Our target is a DUF4248 domain-containing protein from Parabacteroides, and the sequence we use may be just one domain of it. The site is a mostly helical surface, with tryptophan and histidine side chains at its center and loops around its edges.

Here is the target: MEQKAFVIRAYGVGELAGLYNPHLSHRGAVMQLRRWINHHGILKEKLAALGYHPGIRCFTPKQVACIVEHLGEP

And here is our starting design, a 79-residue minibinder: MSERERRLRELAERAYGLTNYFLVLVSHLPAGREQERFFKRFFRARKAFKEALRNGDVEAAERAYREMVRVVEEVRRAQ

Computed backbone of the complex, before any changes:
């Protein structure tokens, strides 16, 4: 089955995390995405410059594009 | 449960552990171009692995898993 292209737009943190880890619970998926960001030095710095902090509930489109640039599409 | 389904489950469990191991290893490299390349290669292979699991394609899953392992081995050598 052919996969549709990922769309760059605003996502809830749990929404995007679930796309990256669809078999984890909401909390588990969010924890993993945060861990990936935290271990990627360049991504962490760029996201912070775009207003990211661990307490946000939604990623802006610019933040989503940044994540995808450095981690690839979900 | 079929042998194919059992193998996919085994691979999925291994891939989860391998991802956590990769993150620990890669964090020891300095932030920069080399670290970035390892992240991109690993997560590209992981995406292919996820798609293979979704499709029930054991051969594709094994190929993607081997690429994930290869990246981990290369990160270890770069330490």
């Amino acid at each position: 089955m052919e996969q549709k292209a990922f769309v760059i737009r605003a996502y809830g943190v749990g929404e995007l995390a679930g796309l990256y880890n669809p078999h984890l619970s909401h909390r588990g998926a969010v924890m993993q995405l945060r861990r990936w960001i935290n271990h990627h030095g360049i991504l962490k710095e760029k996201l912070a410059a775009l207003g990211y902090h661990p307490g946000i509930r939604c990623f802006t489109p610019k933040q989503v594009a940044c994540i995808v640039e450095h981690l690839g599409e979900p | 449960m079929s042998e194919r389904e059992r193998r996919l489950r085994e691979l999925a469990e291994r891939a989860y552990g391998l991802t956590n191991y990769f993150l620990v290893l890669v964090s020891h490299l300095p932030a920069g171009r080399e670290q970035e390349r390892f992240f991109k290669r690993f997560f590209r292979a992981r995406k292919a692995f996820k798609e293979a699991l979704r499709n029930g394609d054991v051969e594709a899953a094994e190929r993607a898993y081997r690429e994930m392992v290869r990246v981990v081995e290369e990160v270890r050598r770069a330490q």

Every structure and binding effect you will meet is calculated, and none is measured.

The binder engages through two helices. On the first, Y16 rests on target L24, N20 hydrogen bonds to target Q32, and L23 and S27 lie against target H39, with L23 also reaching W36. The second helix runs across the site from target H70 to P22. We compare each variant with the baseline, the best design so far, and carry mutations forward only when they improve on it.

We begin with E36R, on the second helix, and upon this mutation the complex is predicted to form far less readily. The original glutamate hydrogen bonds to target H70, whereas the variant has no reliable placement on the target. Arginine is longer and reverses the charge, which probably suits a histidine partner poorly.

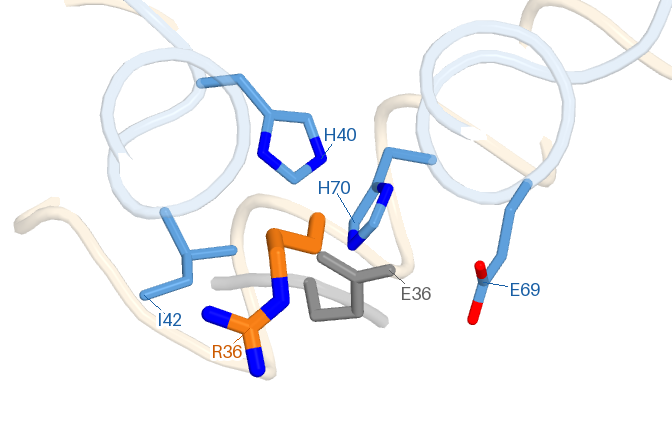
E36R beside target H40, I42, E69 and H70, with the old side chain gray, the new one orange and the target's residues blue. The close-ups each come from a single predicted structure, whose polar contacts are dashed; the text follows the consensus of the predictions, so the two can differ.

In our computational screen, F39M is predicted to weaken binding. Binder F39, also on the second helix, nestles among target H39, H40 and L71. Methionine keeps the hydrophobic character but yields no dependable model of the complex, so a flat, rigid ring may matter against those histidines.

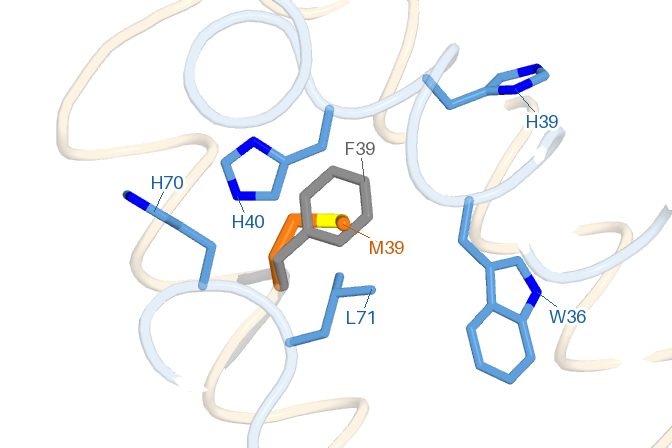
F39M laid onto the baseline's pose, with target W36, H39, H40, H70 and L71.

In the presence of F39Y, predicted binding appears diminished. We keep the ring and add only a hydroxyl, yet the docking becomes uncertain. Perhaps the space between target H39, H40 and L71 offers that hydroxyl neither room nor a partner.

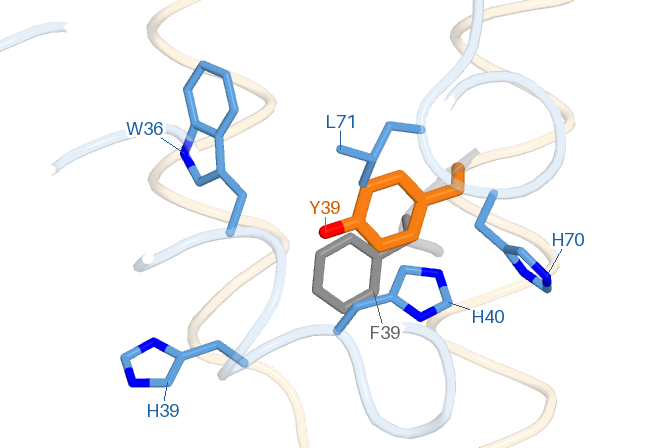
F39Y among target W36, H39, H40, H70 and L71.

The computed effect of A31N/F39Y on binding is strongly negative. Binder A31, in the loop between the helices, only grazes target G41 and I42, and we cannot tell where its replacement lands. Since the pair fares worse than F39Y alone, the larger, polar asparagine probably adds a cost of its own.

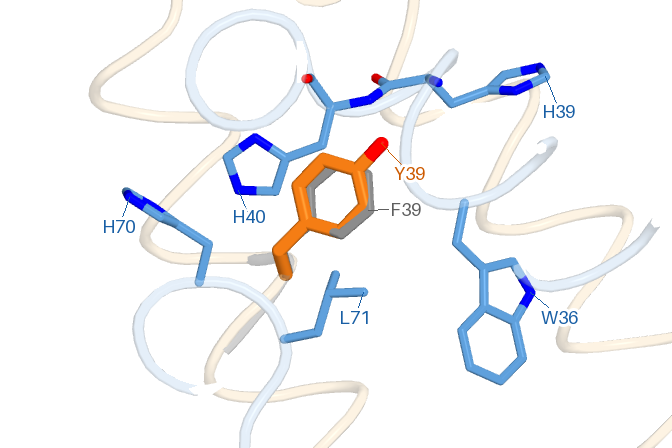
The F39Y mutation of this pair, laid onto the baseline's pose near target W36, H39, H40, H70 and L71.

Once E36L is introduced, we expect a weaker binder. Leucine cannot reproduce the glutamate's hydrogen bond to target H70, and no convincing arrangement emerges. This suggests that the position needs a polar group.

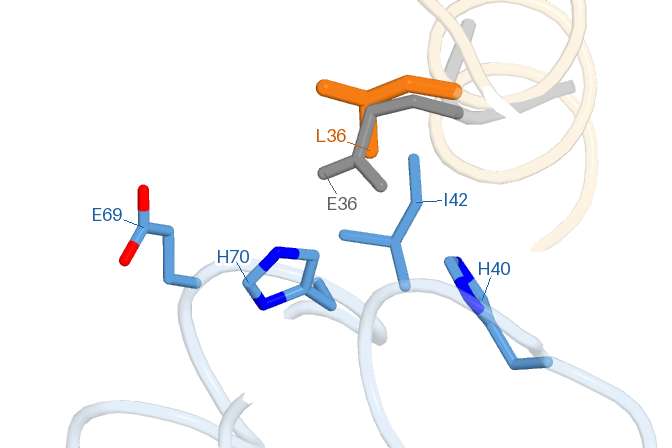
E36L with target H40, I42, E69 and H70.

Upon K47N, the modelled complex forms less readily. Binder K47, farther along the second helix, leans on P74, the target's terminal residue. The variant's geometry is unresolved, but asparagine lacks both lysine's hydrocarbon reach and its charge, and either could matter beside a proline carrying the chain's terminal carboxylate.

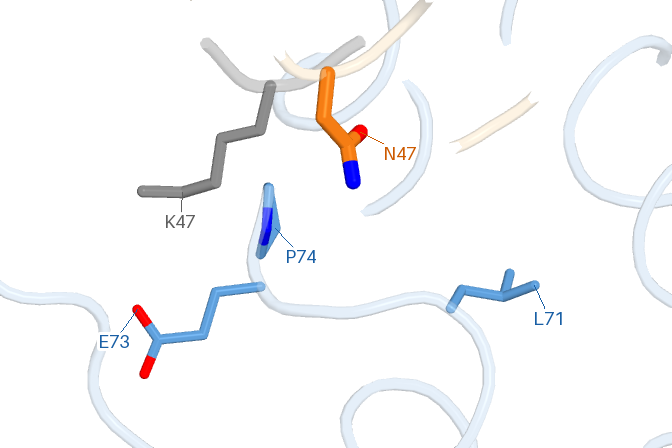
K47N near target L71, E73 and P74.

Our screen predicts that G32L weakens binding. Binder G32, at the start of the second helix, scarcely meets target I42. A leucine beside an isoleucine sounds chemically reasonable, but this variant cannot be placed with confidence, and the contacts do not tell us why.

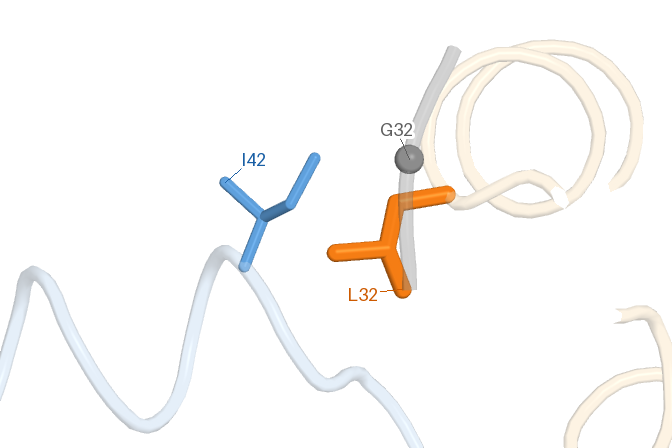
G32L next to target I42.

With F39N present, predicted binding appears greatly diminished. A small polar amide replaces the ring that sits against target H39, H40 and L71, and the model settles on no trustworthy complex. The likely cost is the loss of both bulk and hydrophobic surface.

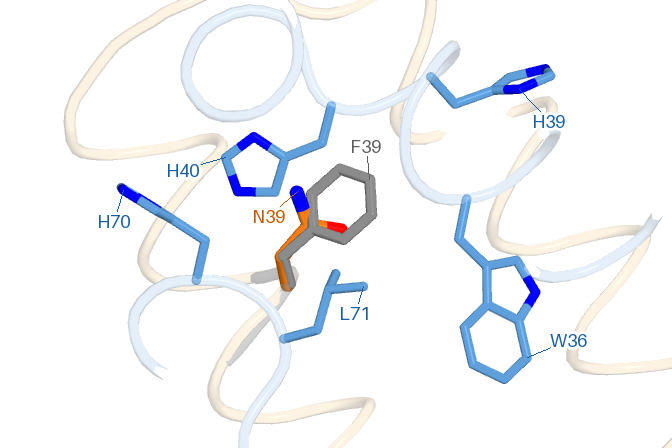
F39N laid onto the baseline's pose, with target W36, H39, H40, H70 and L71.

The predicted effect of E36H is about neutral. The glutamate's hydrogen bond to target H70 gives way to one with target H40, and the new ring lies against both histidines. So a negative charge seems dispensable if another suitable polar group engages them. The starting design remains our baseline.

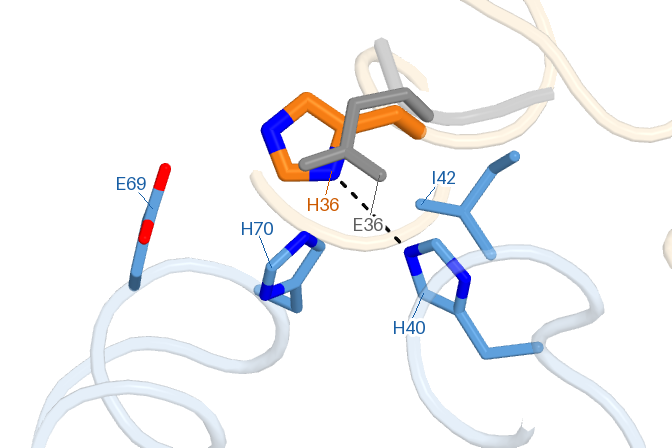
E36H with target H40, I42, E69 and H70.

Once we introduce K40N, the binder is predicted to be much weaker. Binder K40, on the second helix, only brushes target E69 and H70, and the variant gives no clear binding mode. Such light contact does not explain so large a loss, though attraction between the lysine and E69 may contribute.

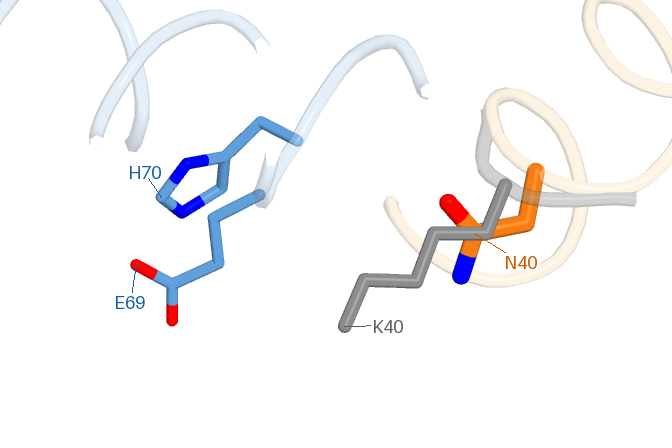
K40N near target E69 and H70.

Upon F43N/R46K, the complex is expected to form less readily. Both original residues project from the second helix onto target W36, and R46 also hydrogen bonds to target N21 and the backbone of Y20. Losing the aromatic ring is a plausible cause, but with two mutations and no reliable structure, we cannot divide the blame.

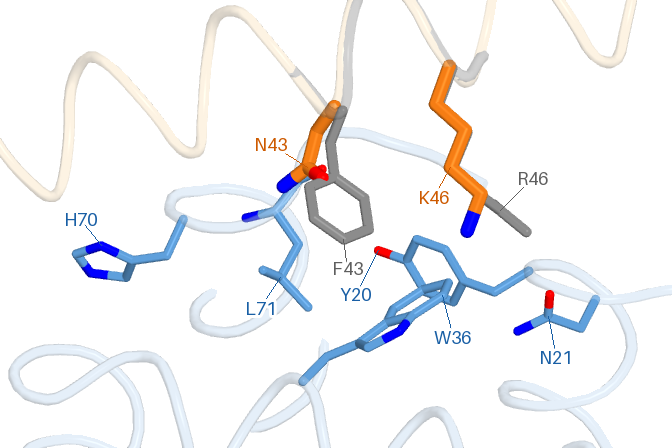
F43N/R46K laid onto the baseline's pose, with target Y20, N21, W36, H70 and L71.

In the screen, K47E/E51A is predicted to weaken binding. Binder K47 rests on target P74, while E51, a turn farther on, hardly reaches target Q3. The new contacts are uncertain. A glutamate might be repelled by target E73 and the chain terminus, although this pair does not isolate that effect.

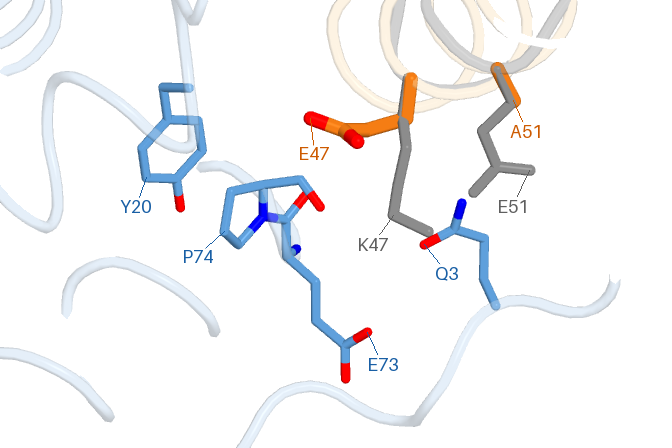
K47E/E51A laid onto the baseline's pose, with target Q3, Y20, E73 and P74.

In the presence of F39Y/K47Y, modelled binding appears sharply diminished. We alter both the ring beside target H39, H40 and L71 and the lysine on target P74, and get no credible docking. The drop exceeds that of F39Y alone, suggesting that a bulky, uncharged ring also suits binder position 47 poorly.

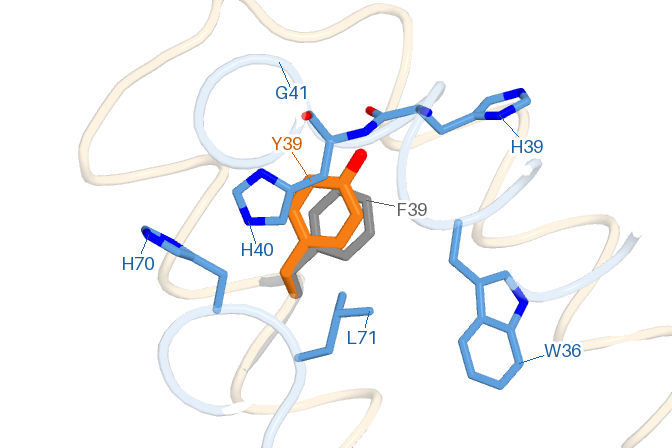
The F39Y mutation of this pair, laid onto the baseline's pose near target W36, H39, H40, G41, H70 and L71.

The calculated effect of F43Y is negative. Binder F43 lies against target W36, and with tyrosine the placement becomes doubtful. As at binder position 39, the added hydroxyl may be awkward to bury.

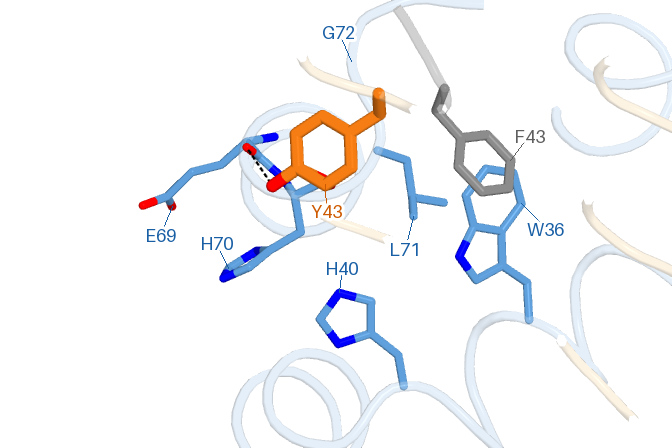
F43Y with target W36, H40, E69, H70, L71 and G72.

Once F39Q is in place, we again expect a weaker binder. Glutamine offers target H39, H40 and L71 a polar amide in place of a ring, and the complex is poorly defined. The penalty is milder than with asparagine, perhaps because the longer side chain fills more of the space.

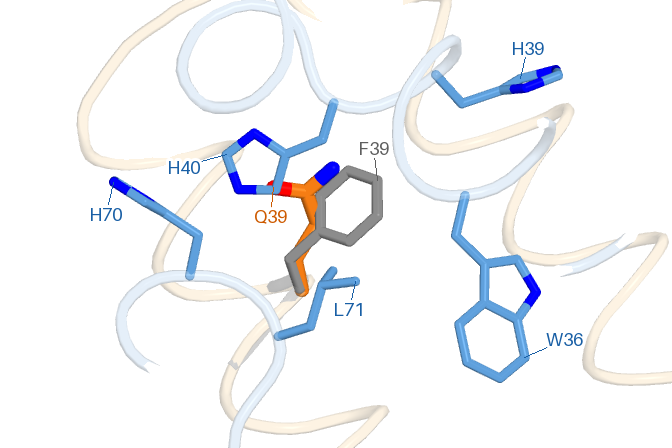
F39Q laid onto the baseline's pose, with target W36, H39, H40, H70 and L71.

Upon K40R, the complex is predicted to form about as readily. Where lysine only skims target E69 and H70, arginine hydrogen bonds to the backbone of E69. Set beside K40N, this suggests that length, positive charge or both matter here. The extra bond brings no evident gain, so we keep the lysine.

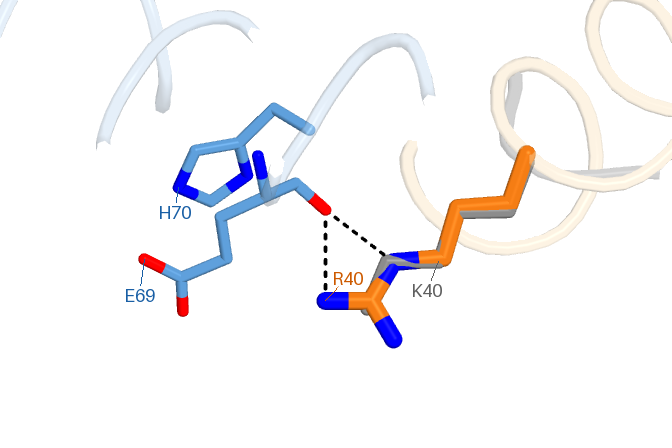
K40R near target E69 and H70.

Our computational screen predicts that R46H strengthens binding greatly. Histidine keeps the arginine's hydrogen bond to target N21 and its contact with target W36, but gives up the bond to the backbone of Y20. Binder K50 loses its own bond to that backbone, while binder L53 comes to rest on target H23. Notice that the prediction improves even as hydrogen bonds disappear. A compact ring may fit beside the tryptophan better and let this end of the helix settle against the target's loop. R46H joins the baseline.

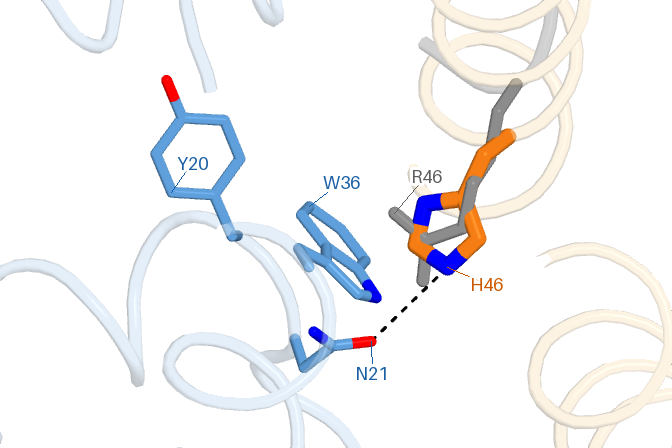
R46H with target Y20, N21 and W36.

With G32L/E36D added, predicted binding appears enhanced. Binder L32 now packs against target I42, which glycine hardly reached. In the current baseline, binder E36 hydrogen bonds to target H40 and H70; the shorter aspartate keeps both bonds and shifts its packing from H70 to H40. Binder K40 now lies against H70, while binder A31 leaves target G41 and binder H46 loses its bond to target N21.

Remember that G32L alone was predicted to weaken the starting design. Its effect may depend on the aspartate or on R46H, or the aspartate may supply the gain, so neither mutation gets the credit alone. We carry both forward.

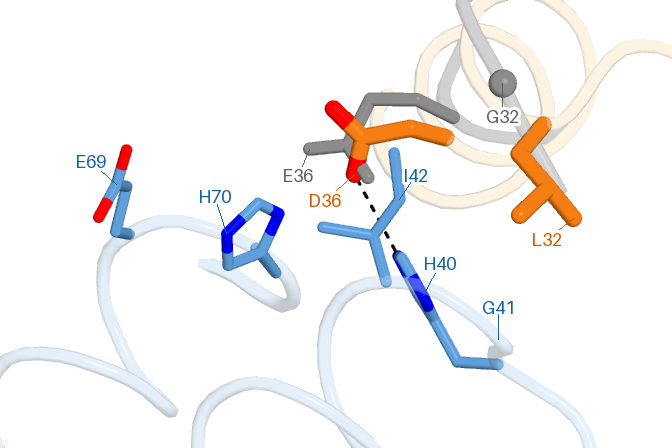
G32L/E36D with target H40, G41, I42, E69 and H70.

The computed effect of K47R is roughly neutral. Arginine keeps the lysine's contact with target P74, adds packing and a salt bridge with target E73, and hydrogen bonds to the backbone of P74, as binder K50 now does too. These bonds at the target's edge may gain little over bonds to water. The baseline keeps its lysine.

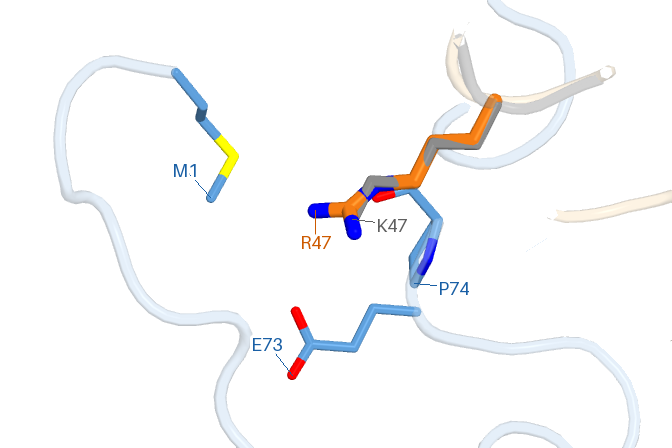
K47R near target M1, E73 and P74.

That leaves G32L/E36D/R46H as our best design, with a confidently modelled interface and predicted binding far better than at the start.

Here is its sequence: MSERERRLRELAERAYGLTNYFLVLVSHLPALREQDRFFKRFFRAHKAFKEALRNGDVEAAERAYREMVRVVEEVRRAQ

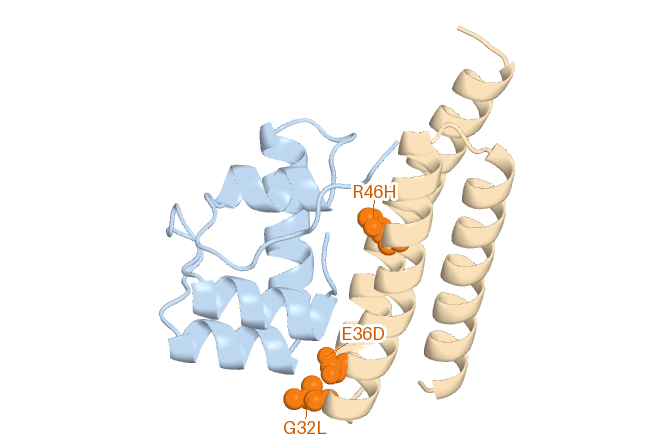
The final complex, with the target pale blue, the binder pale orange and the side chains that differ from the start as orange spheres.

So what does this target want? At the center, the predictions favor phenylalanine at binder positions 39 and 43, covering target W36, H39, H40 and L71. Avoid tyrosine at either, and methionine or an amide at 39. At binder position 46 they favor histidine against target W36, the largest predicted gain we see.

At binder position 36, they favor a polar group that hydrogen bonds to target H40 or H70, with aspartate in the best design, and disfavor leucine and especially arginine. Leucine at binder position 32 covers target I42, but is supported only alongside D36 and H46. The neighboring A31 is probably best left small.

Toward the target's acidic end, they favor long, positive side chains at binder positions 40 and 47, where lysine and arginine do about equally well and asparagine does worse. The remaining contacts, from binder Y16, N20, L23, S27, Q35, K50 and L53, are modelled but untested by mutation. Overall, the predictions favor a close fit around the target's tryptophan and histidines over extra polar bonds at the rim.